Interviewer: The target is a DUF86 domain-containing protein from Maricaulaceae.

Target sequence: MSRRSDHDWLADVLAEATLLASAIDTVSIAQFRDDPILQRAVQHKLQTIGEAAGKTSDETLAAIPDVPWPQVRGMRNRIVHGYFGIDPKTIWRTAVEEVPALAKAVRAYLDRNA

Starting minibinder: MTEYEAEFYAFGYKNPNRRLLLLSVARDLAAKERNEVAEAGTDPERVAELDRFIALVDDEIARVHRRMAQ

Folding the sequences together gives this model.
């Protein structure tokens, strides 16, 4: 039984962010609003990304200063607002704008620290 | 047919990246339930069913990746 390292957690962030970004790349807000299964899938992966970032040490995250890590760690909470739960526009915007930038920054870090 | 199985067959027919996302979520949810049921120790048949489903999902993920690589 081995403990997971910061690099393992960031590898998870990269894999999940890349998967999510690739899936949502060509999805318009109108398509997203009409697809509750995709909405739930995207929300799930945003939570998974936030959890993996939350397990990464502050020292390691500080080496990637262009990423707003407090926002990434709280990603699920930022998108769960409103009377009955989901705000599709906020979820969609996070996935198309923030997730690709996160993947790019983490990829660059992991390449430099391989 | 379970909800996980219906999603397994329904999504990603036209877009492999969307299919991979949905397969990954189905795998995450099945693994979570599998571990919770196993920890409770009350339903080994359900654990086995979820292990078989996860194997099917992993096979499909591999198949999609192979098609994308051609």

Designer: All structures and binding effects here are computational predictions, with no experimental measurements behind them.

Interviewer: The first design puts valine in place of the binder's Leu21, and alanine in place of both Val25 and Asp28. What do those residues touch?

Designer: All three sit on helix 2. Leu21 nestles among the target's Leu19, Leu20, Ala23, Ala41 and Lys45. Val25 meets Ala41, His44 and Lys45, while Asp28 hydrogen-bonds to His44 and forms a salt bridge with Lys45, close to the like-charged Glu16. The design scores far below the start, with no reliable placement on the target. Shrinking all three probably sacrifices both buried surface and charge pairing.

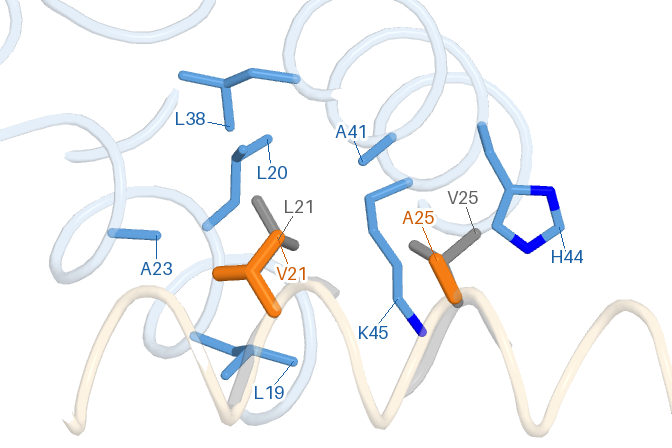
Valine at 21 and alanine at 25 near target Ala41 and Lys45, with old side chains gray, new ones orange and target residues blue. These views use one predicted model apiece and draw its polar contacts as dashes; the text counts only contacts that most of the models share.

Interviewer: What about tryptophan in place of Glu7, with arginine in place of Val25?

Designer: Glu7, on helix 1, only grazes the target's Arg40, whereas Val25 lies against Ala41, His44 and Lys45. This is a large predicted loss, and the binding arrangement is uncertain. A long, positive arginine beside Lys45 is a plausible cause, though tryptophan may contribute.

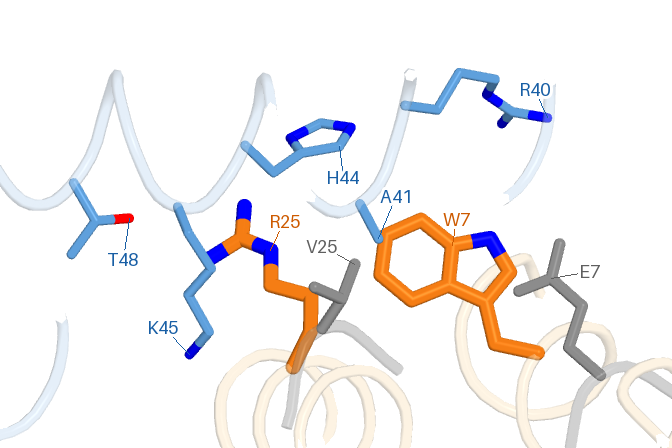
Tryptophan at 7 and arginine at 25, with target Arg40, His44 and Lys45.

Interviewer: Suppose we use phenylalanine in place of both Asn17 and Leu21, and tyrosine in place of Val25.

Designer: Asn17 rests on the target's Ser22, and the other two share Ala41 and Lys45. The design ranks worse, so the start remains the incumbent, the best so far. Phe17 keeps Ser22, and Phe21 adds Leu38 and Val42, but Tyr25 trades Lys45 for Arg40, and the binder's Phe11 leaves Ile37. The rings may reach further at the expense of overall fit.

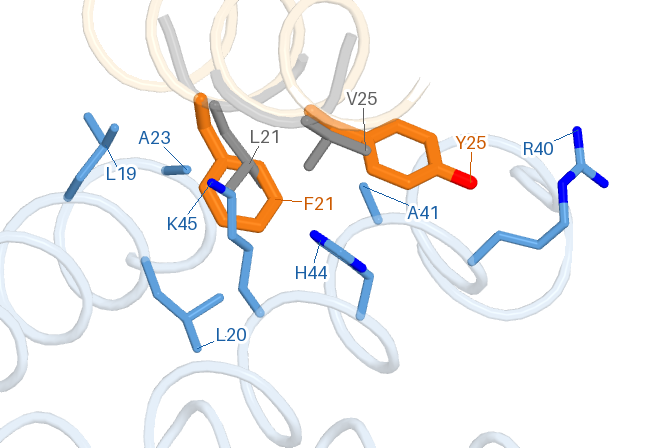
Phenylalanine at 21 and tyrosine at 25, with target Leu19, Arg40 and Ala41.

Interviewer: And glutamine in place of Glu3, with isoleucine in place of Leu22?

Designer: Glu3, on helix 1, has no lasting target contact, and Leu22, on helix 2, leans on Ile37. This scores above the start and becomes the incumbent, carrying both edits forward. Ile22 touches the target's Leu38 as well as Ile37, while Gln3 just brushes Arg40. Broader hydrophobic contact could explain the gain, but the edits aren't separated.

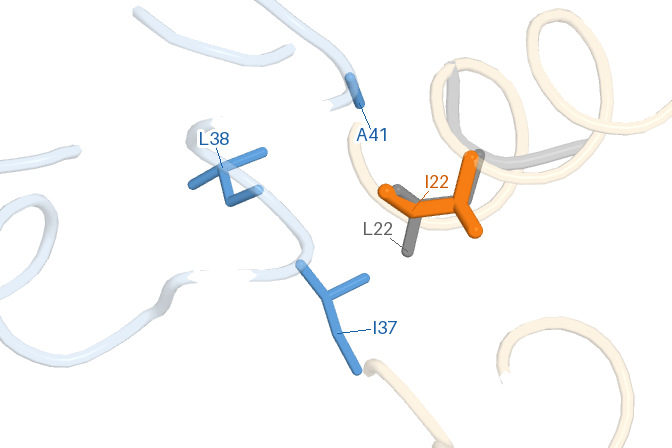
Isoleucine at 22 beside target Ile37, Leu38 and Ala41.

Interviewer: How does phenylalanine in place of both Tyr9 and Ile22 fare?

Designer: Tyr9, on helix 1, has no steady partner, and Ile22 covers the target's Ile37 and Leu38. The design ranks about level, and the incumbent stays. Phe9 is still unengaged, while Phe22 adds Ala41. The binder's Phe8 reaches Ile37 and Ala41, but Tyr13 loses contact with Asp35, and Arg18 swaps Thr26 and Val27 for Leu38. These shifts may cancel out.

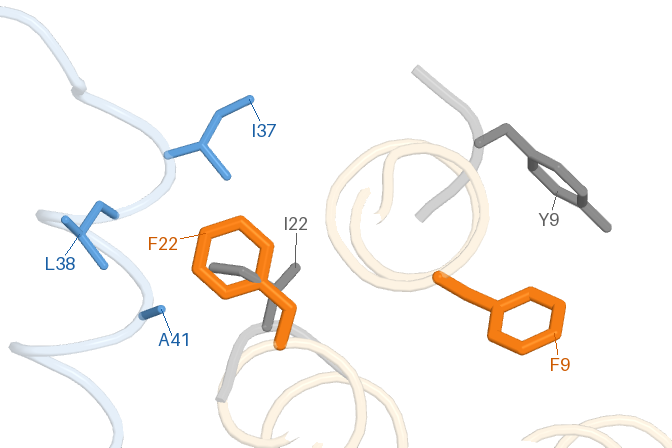
Phenylalanines at 9 and 22, with target Ile37, Leu38 and Ala41.

Interviewer: Take alanine in place of Leu21, leucine in place of Ile22 and histidine in place of Asp28.

Designer: Leu21 occupies the target's patch around Ala23 and Ala41, Ile22 meets Ile37 and Leu38, and Asp28 pairs with His44 and Lys45. The predicted loss is large, with no dependable complex. The start already had leucine at 22, so suspicion falls mainly on the lost bulk at 21 and lost charge at 28.

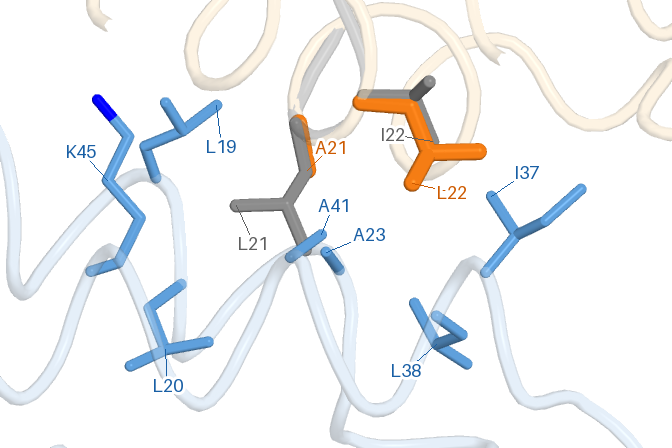
Alanine at 21 and leucine at 22, with target Ala23, Ile37 and Ala41.

Interviewer: What happens with valine in place of Ser24 and serine in place of Asp28?

Designer: Both old residues engage the target's Lys45, Ser24 by a hydrogen bond and Asp28 by a salt bridge. The design ranks far worse. Val24 touches Leu19 instead, and Ser28 keeps only a hydrogen bond to His44. The binder's Val25 also loses Lys45, and Leu21 loses Leu20. Leaving the lysine without its polar partners seems to outweigh removing an acid from beside Glu16.

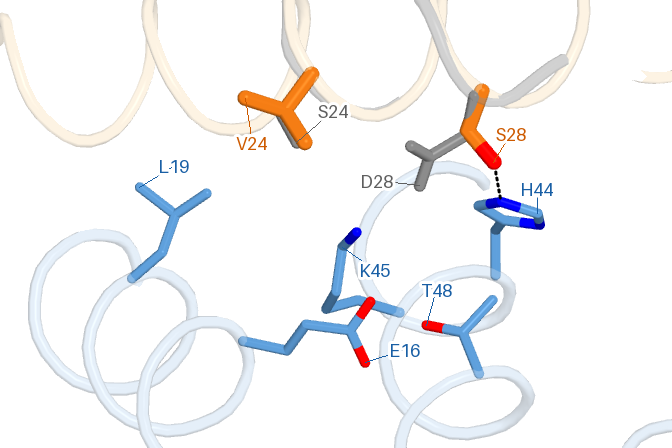
Valine at 24 and serine at 28, with target Leu19, His44 and Lys45.

Interviewer: Consider tyrosine in place of both Gln3 and Ile22.

Designer: Gln3 skims the target's Arg40, and Ile22 sits on Ile37 and Leu38. This scores below the incumbent. Tyr3 finds no stable partner, though Tyr22 adds Ala41. The binder's Arg18 gains a salt bridge to Asp35, but Tyr13 loses its hydrogen bond there, and Glu7 loses the incumbent's contacts with Ile37 and Arg40. That rearrangement may cost more than it returns.

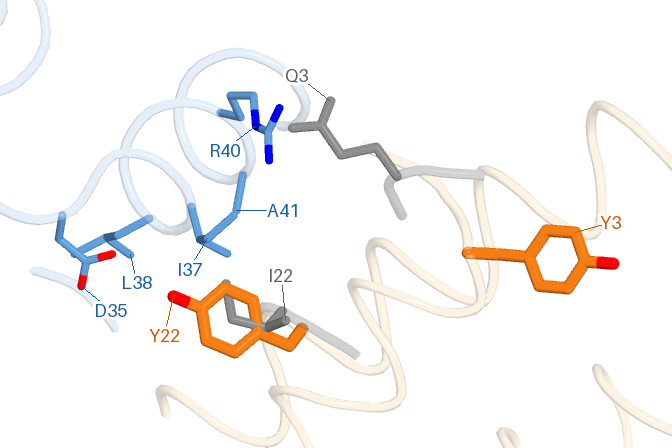
Tyrosines at 3 and 22, with target Ile37, Leu38 and Arg40.

Interviewer: What about phenylalanine in place of Tyr9, with isoleucine in place of Arg18?

Designer: Tyr9 has no consistent contact. Arg18, on helix 2, lies against the target's Ala23 and Val27 and hydrogen-bonds to Thr26. The prediction is essentially unchanged, so neither edit is kept. Ile18 retains only Ala23, and Phe9 gains nothing, which suggests that arginine's additional contacts are dispensable.

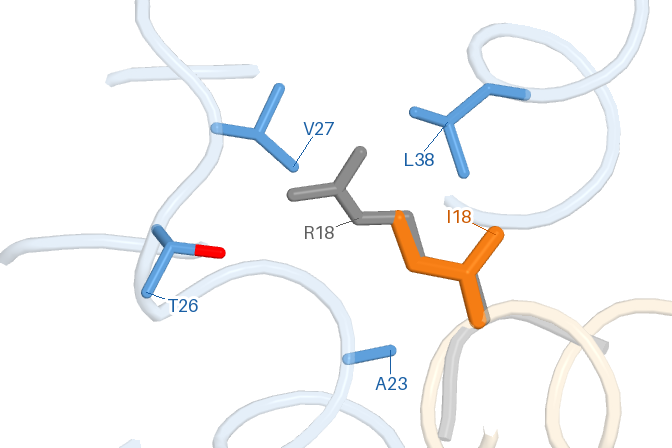
Isoleucine at 18 near target Ala23, Thr26 and Val27.

Interviewer: And alanine in place of Glu7, with tyrosine in place of Leu20?

Designer: Glu7 touches the target's Ile37 and forms a salt bridge with Arg40, while the binder's Leu20, on helix 2, hardly reaches Leu19. The design scores about even, leaving the incumbent in place. Ala7 loses both contacts, and Ile22 loses Ile37. However, Tyr20 settles on Leu19, and the binder's Met1 and Tyr9 pick up Ile37, with Met1 also meeting Arg40. The salt bridge appears replaceable.

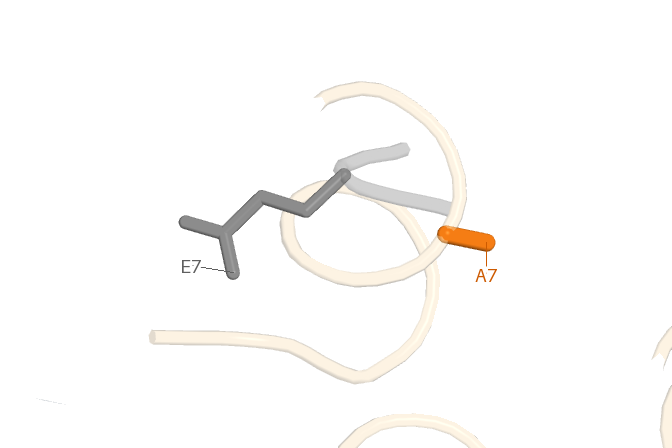
Alanine at 7, with no target residue near enough to be drawn.

Interviewer: Suppose we put glutamine in place of Phe11, aspartate in place of Asn15 and valine in place of Leu21.

Designer: Phe11, on helix 1, contacts the target's Ile37, Asn15 grazes Thr26 from a loop, and Leu21 spans Leu19 to Lys45. The result is a large predicted loss. Gln11 and Asp15 make no steady contacts, and Val21 holds only Leu19 and Ala23. Valine looks too short to bridge to Ala41 and Lys45, though losing the ring at 11 may also matter.

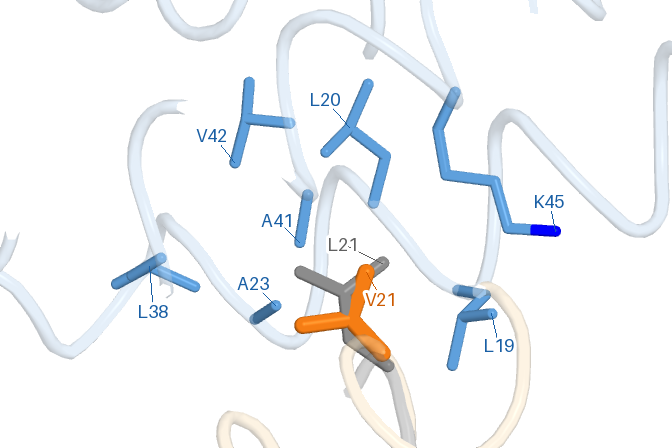
Valine at 21 with target Leu19, Ala23, Ala41 and Lys45.

Interviewer: How about histidine in place of Gln3, phenylalanine in place of Arg18 and isoleucine in place of Leu21?

Designer: Gln3 brushes the target's Arg40, Arg18 meets Ala23, Thr26 and Val27, and Leu21 fills the neighboring hydrophobic patch. The design ranks far worse, and its position on the target is unresolved. Isoleucine matches leucine in size but branches nearer the backbone, so shape may matter at 21. The other edits could share the blame.

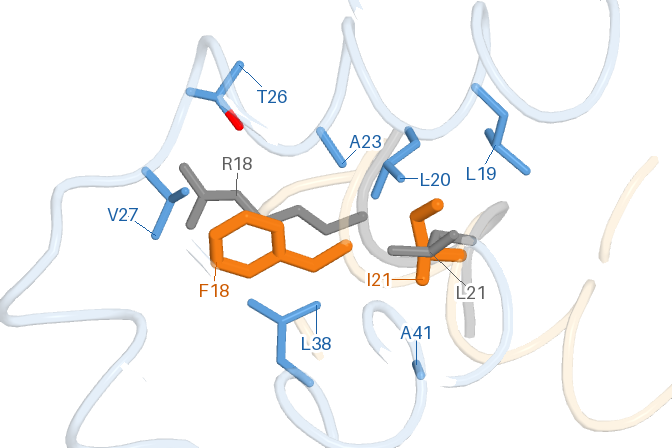
Phenylalanine at 18 and isoleucine at 21, with target Ala23, Val27 and Ala41.

Interviewer: Take tyrosine in place of Phe11, and alanine in place of both Leu21 and Asp28.

Designer: Phe11 rests on the target's Ile37, while Leu21 and Asp28 both engage Lys45 and its surroundings. This scores far below the incumbent, without a trustworthy binding geometry. As in the earlier designs that alter 21 and 28 together, removing a hydrophobic anchor and a salt bridge probably leaves too little to hold helix 2.

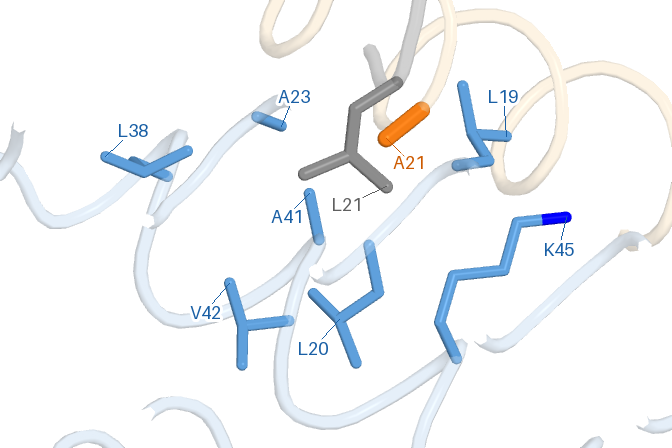
Alanine at 21 with target Leu19, Ala23, Ala41 and Lys45.

Interviewer: What about tyrosine in place of Phe8, isoleucine in place of Arg18 and phenylalanine in place of Ile22?

Designer: Phe8, on helix 1, has no regular target contact. Arg18 meets Ala23, Thr26 and Val27, and Ile22 meets Ile37 and Leu38. This is a predicted gain, and all three edits enter the new incumbent. Tyr8 stays unengaged, Ile18 keeps Ala23, and Phe22 adds Ala41. The binder's Glu7 loses its partners, but Met1 reaches Arg40, Tyr9 reaches Ile37, and Asn15 hydrogen-bonds to Thr26. Ile18 and Phe22 each appeared in a level design alongside Phe9, so the benefit may depend on the combination or on keeping Tyr9.

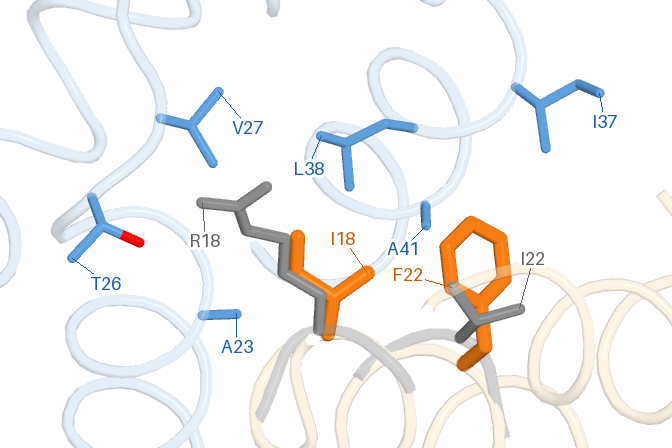
Isoleucine at 18 and phenylalanine at 22, with target Ala23, Ile37, Leu38 and Ala41.

Interviewer: And phenylalanine in place of Tyr9, with serine in place of Ala10?

Designer: Tyr9 now touches the target's Ile37, while its neighbor Ala10 has no steady contact. The design ranks worse. Neither new residue engages the target, and the binder's Met1 and Leu29 lose Arg40 and His44, respectively. Tyr9 may matter more now that it has a partner, or serine, which favors helices less than alanine does, may unsettle helix 1.

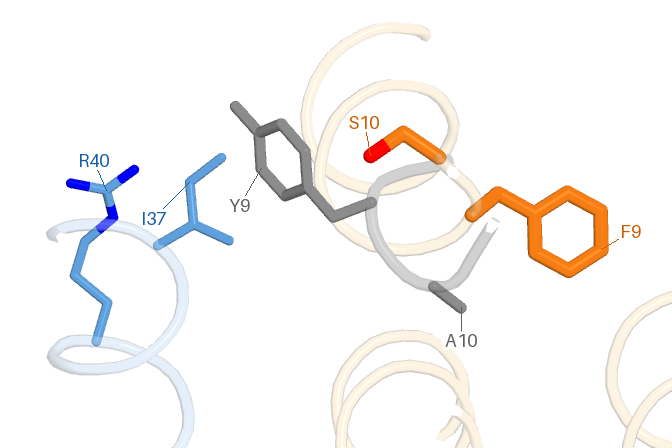
Phenylalanine at 9 and serine at 10, with target Ile37 and Arg40.

Interviewer: Consider tryptophan in place of Leu21, leucine in place of Phe22 and threonine in place of Ser24.

Designer: Leu21 contacts the target's Leu20, Ala23, Ala41 and Lys45. Phe22 covers Ile37, Leu38 and Ala41, and Ser24 hydrogen-bonds to Lys45. The predicted loss is large, and no convincing complex emerges. Tryptophan may be too bulky for leucine's space, although the other edits could also disturb the fit.

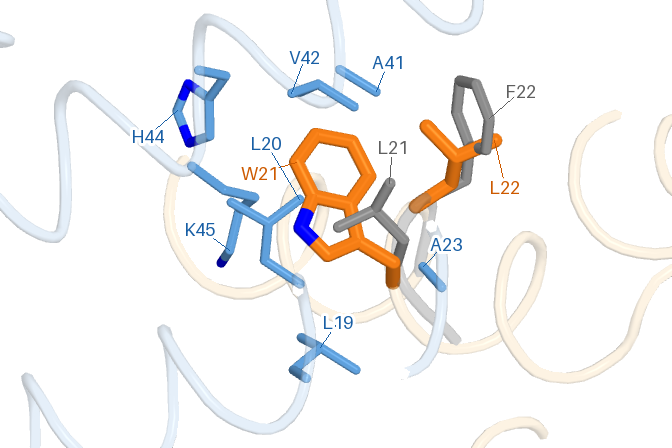
Tryptophan at 21 and leucine at 22, with target Ala23, Ala41 and Lys45.

Interviewer: What happens with methionine in place of Leu21, isoleucine in place of Val25 and histidine in place of Leu29?

Designer: Leu21 and Val25 share the target's Ala41 and Lys45, and Leu29, further along helix 2, leans on His44. This scores below the incumbent. Ile25 and His29 preserve their positions' contacts, while Met21 gains Val42 but loses Leu20 and Ala41. Flexible methionine may fill the site less snugly, though its effect isn't isolated.

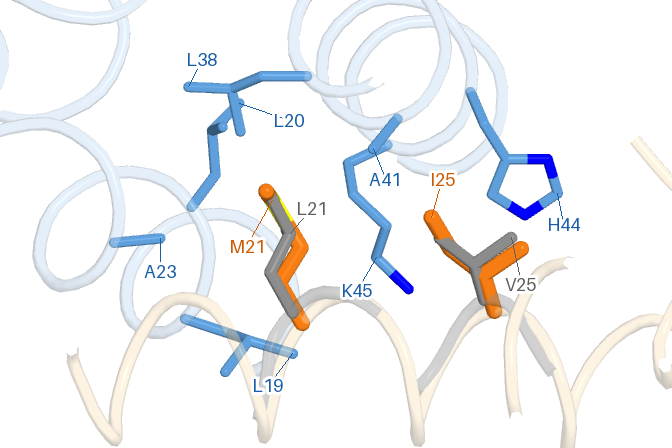
Methionine at 21 and isoleucine at 25, with target Ala23, Ala41, His44 and Lys45.

Interviewer: How about asparagine in place of Tyr13 and glutamine in place of Leu29?

Designer: Tyr13, in the loop between the helices, lies against the target's Asp35 and hydrogen-bonds to it. Leu29 touches His44. The design ranks far worse. Neither replacement holds a target contact, and the binder's Leu21 loses Leu20, although Glu5 gains a salt bridge to Arg40. Asparagine probably lacks tyrosine's reach, and polar glutamine may suit the histidine ring less well than leucine.

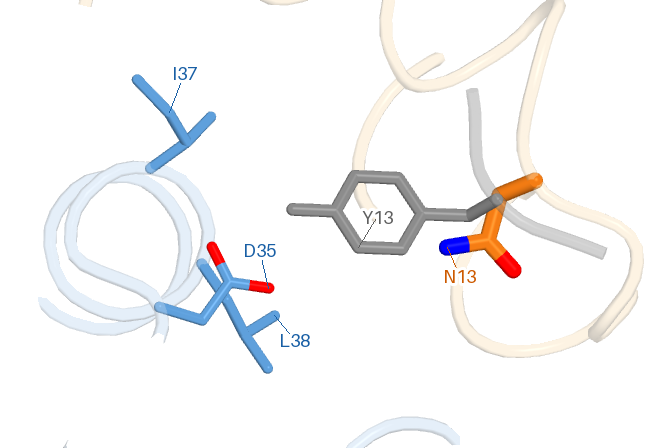
Asparagine at 13 near target Asp35, Ile37 and Leu38.

Interviewer: And phenylalanine in place of both Tyr13 and Leu20, with alanine in place of Leu29?

Designer: Tyr13 bonds to the target's Asp35, the binder's Leu20 scarcely meets Leu19, and Leu29 rests on His44. This scores far below the incumbent, with no well-defined placement. Phenylalanine lacks tyrosine's hydrogen-bonding hydroxyl, and alanine offers little surface. A ring at 20 was tolerated earlier, which points toward 13 and 29 without distinguishing them.

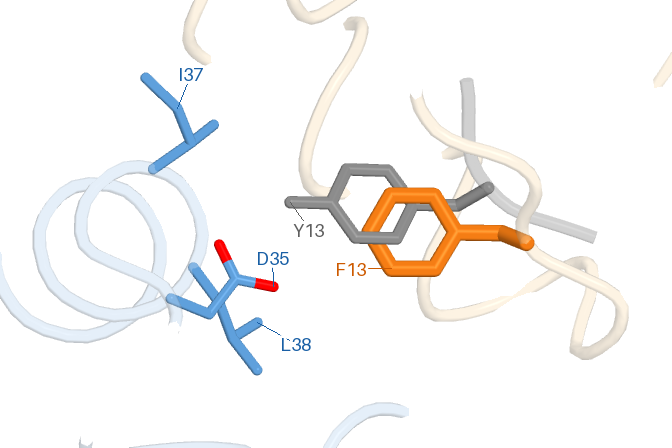
Phenylalanine at 13 near target Asp35, Ile37 and Leu38.

Interviewer: Which design is best overall?

Designer: The one carrying Gln3, Tyr8, Ile18 and Phe22. It ranks far better than the start, and its interface is predicted with confidence.

Its sequence is: MTQYEAEYYAFGYKNPNIRLLFLSVARDLAAKERNEVAEAGTDPERVAELDRFIALVDDEIARVHRRMAQ

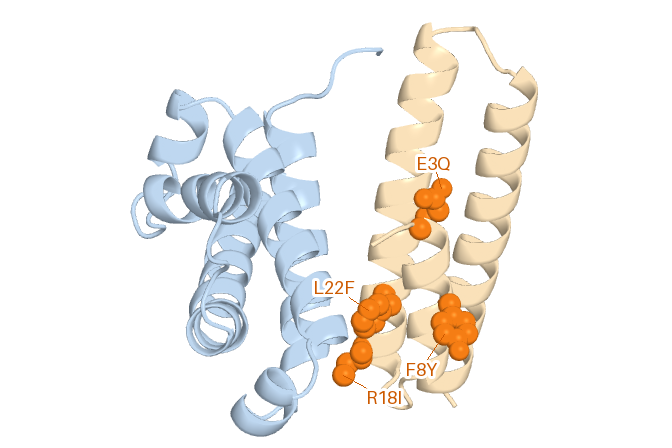
The final complex, with the target pale blue, the binder pale orange and side chains that differ from the start as orange spheres.

Interviewer: What does this target want from a binder?

Designer: The predictions favor a helix that combines hydrophobic packing with polar partners for the target's Lys45. Leucine at binder position 21 spans Leu20, Ala23, Ala41 and Lys45, and every design replacing it ranks worse, though always with other edits present. Beside it, the favored arrangement has phenylalanine at 22 over Ile37, Leu38 and Ala41, compact valine at 25, and leucine at 29 against His44. Ser24 offers Lys45 a hydrogen bond, and Asp28 pairs with both Lys45 and His44.

Around that core, the best design uses Tyr13 for the target's Asp35, Asn15 for Thr26 and Tyr9 for Ile37. Positions 7, 18 and 20 appear more forgiving. The predictions argue against shrinking or enlarging 21, putting bulk or positive charge at 25, removing the polar partners of Lys45, and giving up Tyr13 and Leu29 together.